# Reading the interface between a minibinder and a nematode protein

The starting design is a 67-residue binder with two helices joined by a loop. It lies along a mostly helical surface of an NR LBD domain-containing protein from Meloidogyne enterolobii. Nothing here is measured in a lab: structures and outcomes alike are computed.

Target: MPAYGFKKNTLFLNDDKMIKWIEFTFTKSVAHFNRASLTKVEFALLIAIILSKSDAKDLTPEGKELLLNESIKYTKILLRYSQQRLGLIEGAQRLDECFRLINRSIEMNIL

Starting binder: SIEELQEELESIEEVFERIKDFLKNSRLNLDDVDDLKRMFEIISSIIREVIIEELEEEEEEEEEEEE

Predicted structure:
């Protein structure tokens, strides 16, 4: 039952699900991230990509387009960063490894 | 090395805490497109700062090696 007297949107400002999702990514998945030897830049980009795939309910088509565009933006940045750091082939392989980390983080508990 | 992994973990914790503090303090409505835009603008800003910090760390390491 939604809480009367609050707009549905206001309840999401303090949505524990979002905060727990971020905390899970850090506390439960950090060992996996550290075995991949993530840089700060990679970690920040992975969080942004995960947030662009968040459970944002009842979005308008404009909101869904925003999430897609943000996902593409951060993915392109991550690819460029990885290729500048590691070279064209190894950077592409690194991007694939980062997406495997994202998929595991999404599967583990919150989504 | 273990020490290098610990330093990377601490740096990652700092990025996570910054994002978490922003989300806790911003009172965003995640169903509102304008609030989503603001969230990603801040996330992008944090990413830019982290990239700049990494570049500055590389410059410092190069200067130390020249000595």
């Amino acid at each position: 039952m939604p809480a009367y007297g609050f707009k549905k949107n206001t309840l999401f400002l303090n949505d524990d699900k979002m905060i727990k999702w971020i905390e899970f990514t850090f506390t439960k998945s950090v060992a996996h991230f550290n075995r991949a030897s993530l840089t700060k830049v990679e970690f920040a980009l992975l969080i942004a990509i995960i947030l662009s795939k968040s459970d944002a309910k009842d979005l308008t088509p404009e909101g869904k387009e925003l999430l897609l565009n943000e996902s593409i933006k951060y993915t392109k940045i991550l690819l460029r960063y990885s290729q500048q750091r590691l070279g064209l082939i190894e950077g592409a392989q690194r991007l694939d490894e980062c997406f495997r980390l994202i998929n595991r983080s999404i599967e583990m508990n919150i989504l | 090395s273990i020490e290098e992994l610990q330093e990377e973990l601490e740096s990652i914790e700092e990025v996570f805490e910054r994002i978490k503090d922003f989300l806790k303090n911003s009172r965003l409505n995640l169903d509102d497109v304008d609030d989503l835009k603001r969230m990603f603008e801040i996330i992008s800003s944090i990413i830019r700062e982290v990239i700049i910090e990494e570049l500055e760390e590389e410059e410092e390491e190069e200067e130390e090696e020249e000595e």

The binder's first helix rests I12, V15 and F16 against target F43, and I19 against target I47. Its second sets F40 among target L51, S52, L67, E70 and Y74, and ends with glutamates near target K40. Each variant changes the binder and is compared with the baseline, the best design so far.

## I19->E

If I19->E were the only difference from the baseline, would binding remain the same?

Prediction: No, it would decrease. Binder I19 packs against target I47, and with glutamate the variant has no reliable pose. Burying a charge against a hydrocarbon side chain is probably costly. I19 stays.

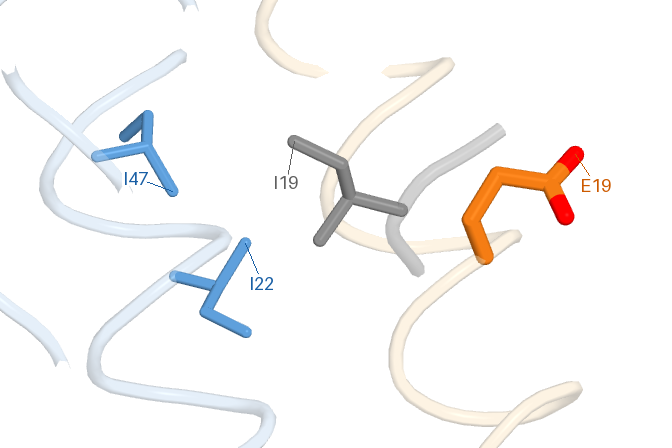
I19->E laid onto the baseline pose near target I22 and I47, with the old side chain gray, the new one orange and target residues blue. Only one of the repeated predictions is pictured each time, with dashes for its possible hydrogen bonds; the discussion ignores those that don't recur across predictions.

## L5->F

L5->F: keep or toss, binding-wise?

Prediction: Keep; binding improves. Leucine only grazes target N34, whereas phenylalanine packs against it, plausibly because the ring reaches farther. Binder L30 also gains contact with target L13. F5 joins the baseline.

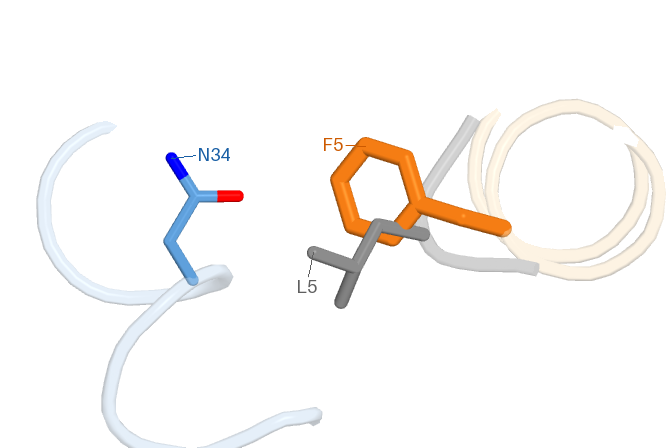
L5->F beside target N34.

## F40->Y + I47->L + E54->I + E57->W

Assume these changes are introduced. Is binding expected to drop?

Prediction: Yes, sharply, and no dependable pose emerges. The changes add a hydroxyl at binder F40's snug site, reshape binder I47 against target A44, L45 and Y74, and remove E54's hydrogen bond to target Y81. E57 only brushes target K40. Blame cannot be assigned, and none is kept.

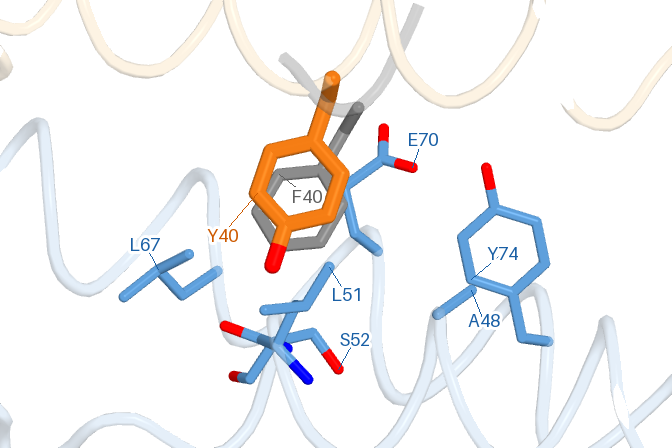
F40->Y among target A48, L51, S52, L67, E70 and Y74.

## F5->M + S11->A + F16->Q + L28->A

Does this set improve, impair or maintain binding?

Prediction: It likely impairs it severely. In the baseline, F5 meets target N34 and F16 covers target I22, E23, F26 and F43, while S11 and L28 make only glancing contact. The variant has no trustworthy pose to reveal a cause, and it is dropped.

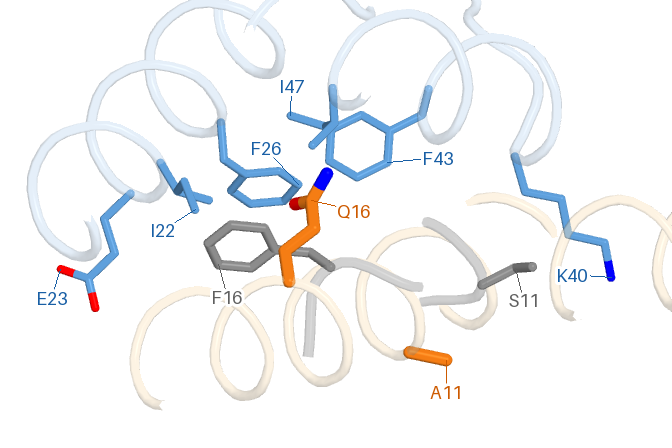
F16->Q and S11->A laid onto the baseline pose near target I22, E23, F26, K40, F43 and I47.

## K20->E

With K20->E alone, would binding remain the same?

Prediction: No, it would decrease. Binder K20 forms a salt bridge with target E23. Glutamate would put two negative charges together, which may explain why the pose becomes uncertain. K20 stays.

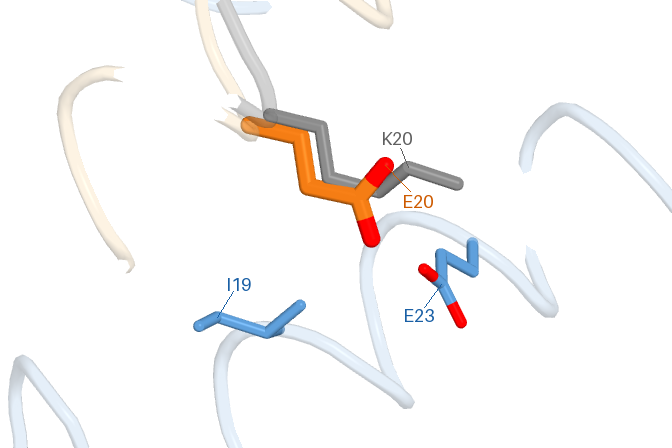
K20->E near target I19 and E23.

## E8->H + S26->V + R27->T + F40->Y

Keep or toss this set?

Prediction: Toss; binding worsens greatly, with no convincing pose. Binder E8 and S26 have little target contact, R27 rests on target N14, and F40 is closely surrounded. F40->Y now appears in two steep losses, suggesting that its hydroxyl fits poorly, although neither variant isolates it.

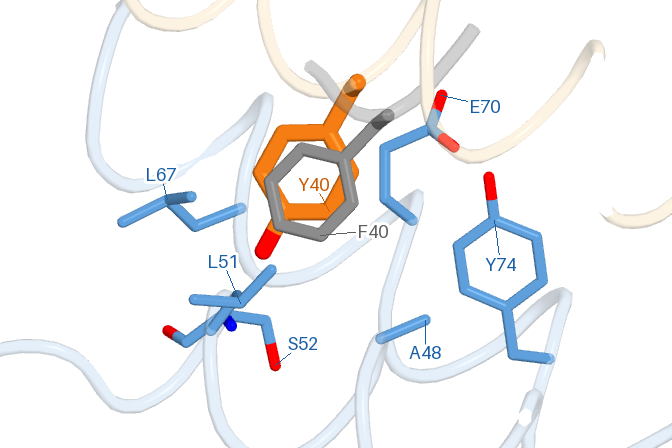
F40->Y with target A48, L51, S52, L67, E70 and Y74.

## F16->Q

Assume F16->Q is introduced alone. Is binding expected to drop?

Prediction: No, it rises greatly. Glutamine keeps contact with target F43 but gives up the ring's packing on target I22, E23 and F26. Binder I12 and E13 also leave target F26, while binder D31 gains a hydrogen bond to the backbone of target D58.

These contacts do not readily explain so large a gain; perhaps the slimmer, polar side chain lets the binder settle differently. Q16 joins the baseline. The same change sat in a losing set earlier, so a group's result says little about each member.

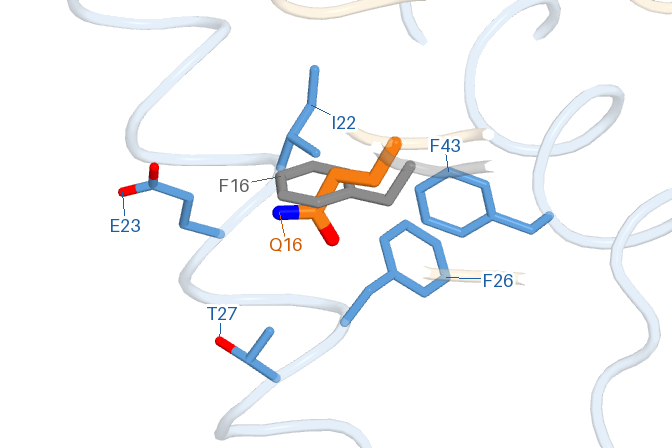
F16->Q near target I22, E23, F26, T27 and F43.

## E8->R + E14->R + K24->R + K37->R

Do these arginines improve, impair or maintain binding?

Prediction: They likely improve it. R8 reaches target S37 and R24 reaches target I19, where their predecessors had no steady contact. R37 keeps the salt bridge to target E62 but loses target L66, and R14 stays clear of the target. Binder L30 gains target F12, while D31 leaves target D58. Arginine's reach may help, but no single change can be credited. All are carried forward.

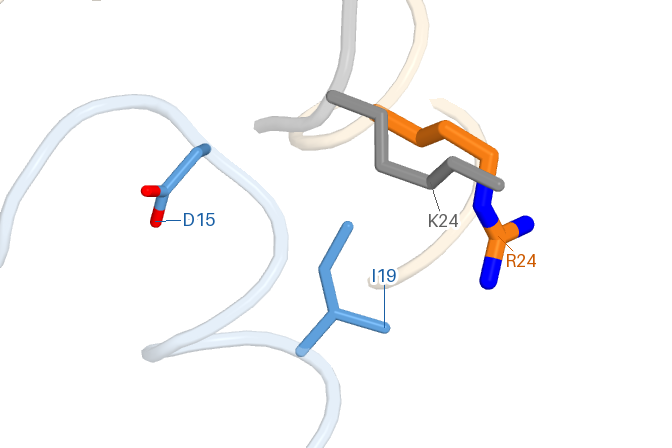
K24->R near target D15 and I19.

## S11->W + L23->I + S44->V + I47->N

If only these changes were made, would binding remain the same?

Prediction: No, it would fall steeply, leaving no reliable pose. Binder I47 packs on target A44, L45 and Y74, an unpromising place for polar asparagine. The set also adds bulk near target K40, reshapes L23 against target M18 and I19, and removes a hydroxyl near target K73. Any could contribute, and the baseline stands.

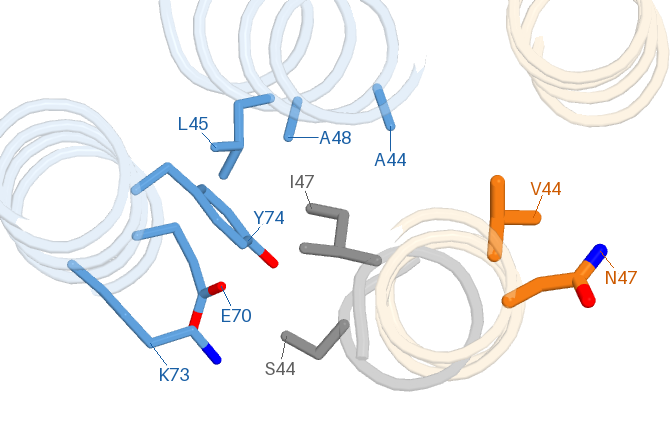
I47->N and S44->V laid onto the baseline pose near target A44, L45, A48, E70, K73 and Y74.

## F5->L + Q16->Y + M39->F + F40->N

Binding-wise, keep or toss?

Prediction: Toss; binding worsens greatly, and the pose is unresolved. The set undoes the helpful F5, replaces Q16, which now hydrogen-bonds to target I22's backbone, enlarges M39 against target L51 and trades the F40 ring for a small amide. Each is a plausible cost.

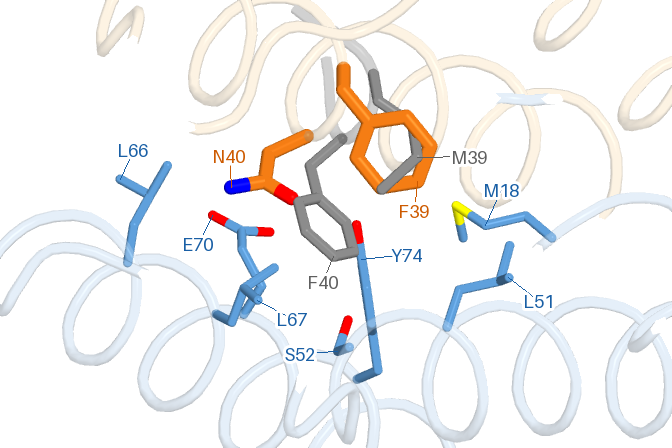
F40->N and M39->F near target M18, L51, S52, L66, L67, E70 and Y74.

## D31->G

Suppose D31->G is introduced. Is binding expected to drop?

Prediction: No, it stays about level. In this baseline, the loop aspartate hydrogen-bonds to target N9; glycine merely skims target F12 and L59. That bond seems dispensable, but without a gain D31 stays.

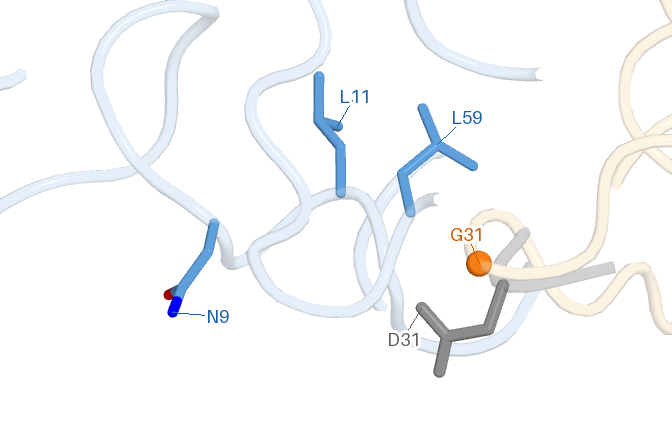
D31->G near target N9, L11 and L59.

## R8->Q + Q16->L + I19->V + I43->M

Does this combination improve, impair or maintain binding?

Prediction: It likely impairs it. Q8 hydrogen-bonds to target L38's backbone, V19 still meets target I47, and M43 adds that same residue to its contacts. However, L16 loses the bond to target I22 and returns to target F26, and binder V15 leaves target K40. A hydrophobic residue at 16 may again be unhelpful, though it is not isolated. The set is dropped.

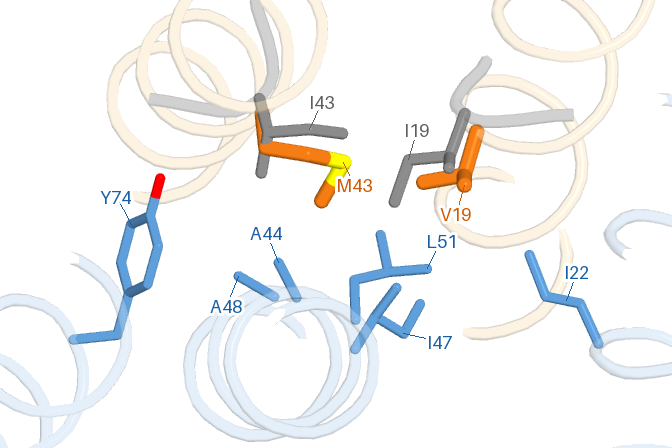
I43->M and I19->V near target I22, A44, I47, A48, L51 and Y74.

## L23->F + I43->L + V50->A + E59->A

If these were the only differences, would binding remain the same?

Prediction: No, it would increase. F23 keeps target M18 and trades target I19 for L51, which binder L43 no longer touches. A50 still packs on target K40 and V41, A59 makes no steady contact, and binder S11 gains target K40. The larger ring may fill space vacated by position 43, but credit belongs to the set, which becomes the baseline.

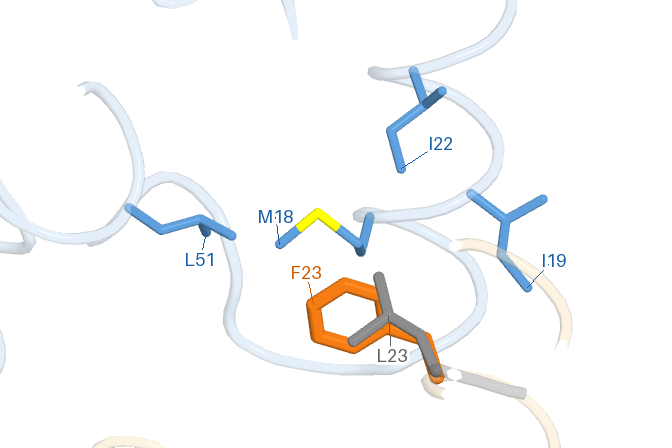
L23->F near target M18, I19, I22 and L51.

## E54->D

E54->D: keep or toss?

Prediction: Either; binding is essentially unaffected. Glutamate hydrogen-bonds to target Y81, while the shorter aspartate forms a salt bridge with target K40. One polar contact seems to replace the other, and E54 stays.

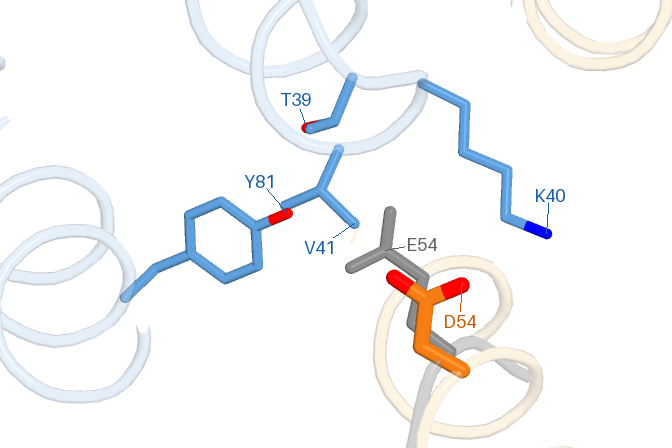
E54->D near target T39, K40, V41 and Y81.

## M39->I

Assume M39->I is introduced. Is binding expected to drop?

Prediction: Yes, it drops. Methionine packs on target L51, which isoleucine scarcely reaches. Both are hydrophobic, so the long, flexible shape probably matters. M39 stays.

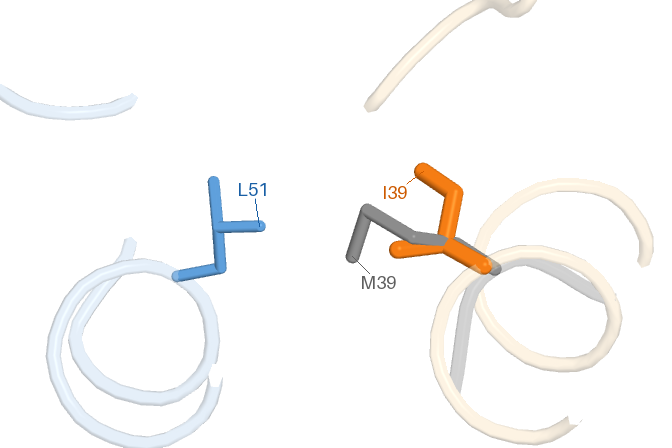
M39->I beside target L51.

## R24->M + D31->N + F40->M + E57->A

Do these changes improve, impair or maintain binding?

Prediction: They likely impair it. M24 keeps target I19, and N31 removes a like-charge encounter with target D58 while bonding to target L59's backbone. But M40 loses target L51, S52 and L67, and A57 loses the salt bridge to target K40. Binder R37 and S44 also lose their bonds to target E62 and K73. An underfilled site at 40 is one possible cause. None is kept.

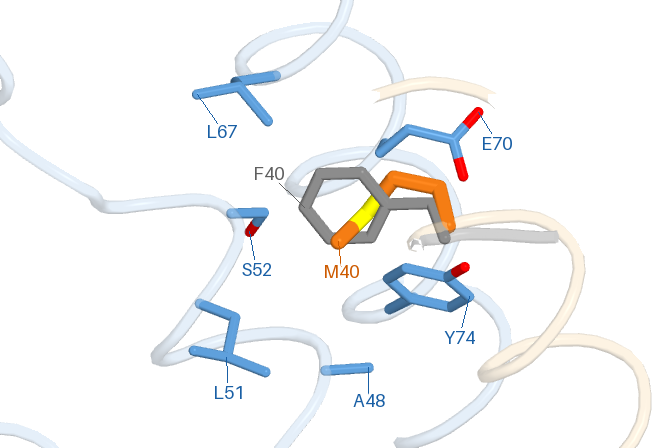
F40->M among target A48, L51, S52, L67, E70 and Y74.

## I51->L

With I51->L as the only difference, would binding remain the same?

Prediction: Yes, roughly. Both side chains pack on target V41, and leucine's added contact with target Y81 brings no clear benefit. Binder I51 stays.

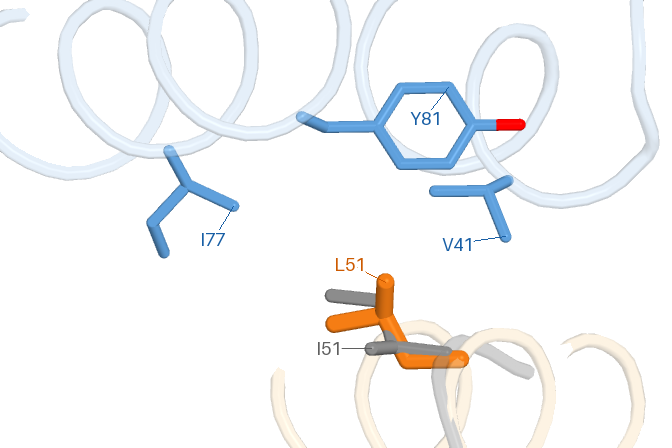
I51->L near target V41, I77 and Y81.

## K20->L

K20->L: keep or toss?

Prediction: Either; binding hardly changes. Leucine preserves packing on target I19, I22 and E23, and binder R24 takes over the salt bridge to target E23. The earlier glutamate therefore may have suffered more from repulsion than from losing lysine. K20 stays.

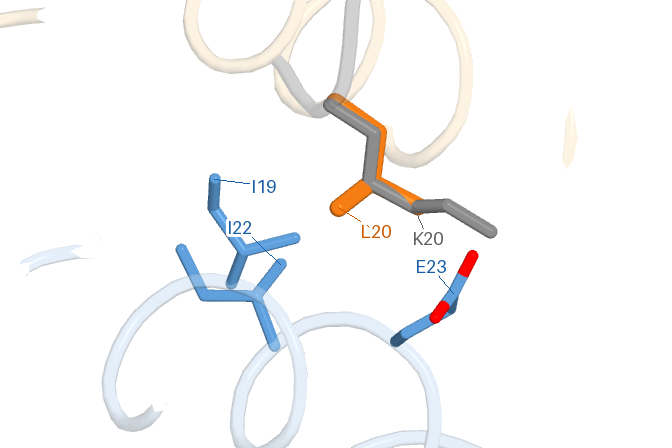
K20->L near target I19, I22 and E23.

## What this target wants

The best design carries L5->F + E8->R + E14->R + F16->Q + L23->F + K24->R + K37->R + I43->L + V50->A + E59->A. It has a confidently modelled interface and is predicted to bind far better than the start.

Final binder: SIEEFQERLESIERVQERIKDFFRNSRLNLDDVDDLRRMFEILSSIIREAIIEELEEEAEEEEEEEE

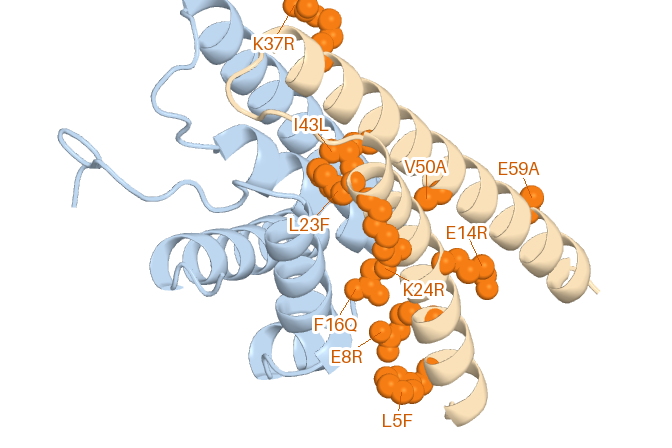
The final complex, with the target pale blue, the binder pale orange and side chains that differ from the start as orange spheres.

The predictions favor a hydrophobic core: binder I19 on target I47, M39 and F23 on target L51, binder I47 on target A44, L45 and Y74, and F40 between target L51, L67 and Y74. Single changes support positions 19 and 39; the evidence for 23, 40 and 47 comes from groups. They also favor phenylalanine at 5 and, strongly, glutamine over phenylalanine at 16.

Around that core, the modelled binder offers positive side chains to target D15, E23 and E62, and negative ones to target K40. Positions 31, 51 and 54 tolerate the alternatives tried, and 20 accepts leucine. The predictions argue against glutamate at 19 or 20, isoleucine at 39 and, more tentatively, replacing F40.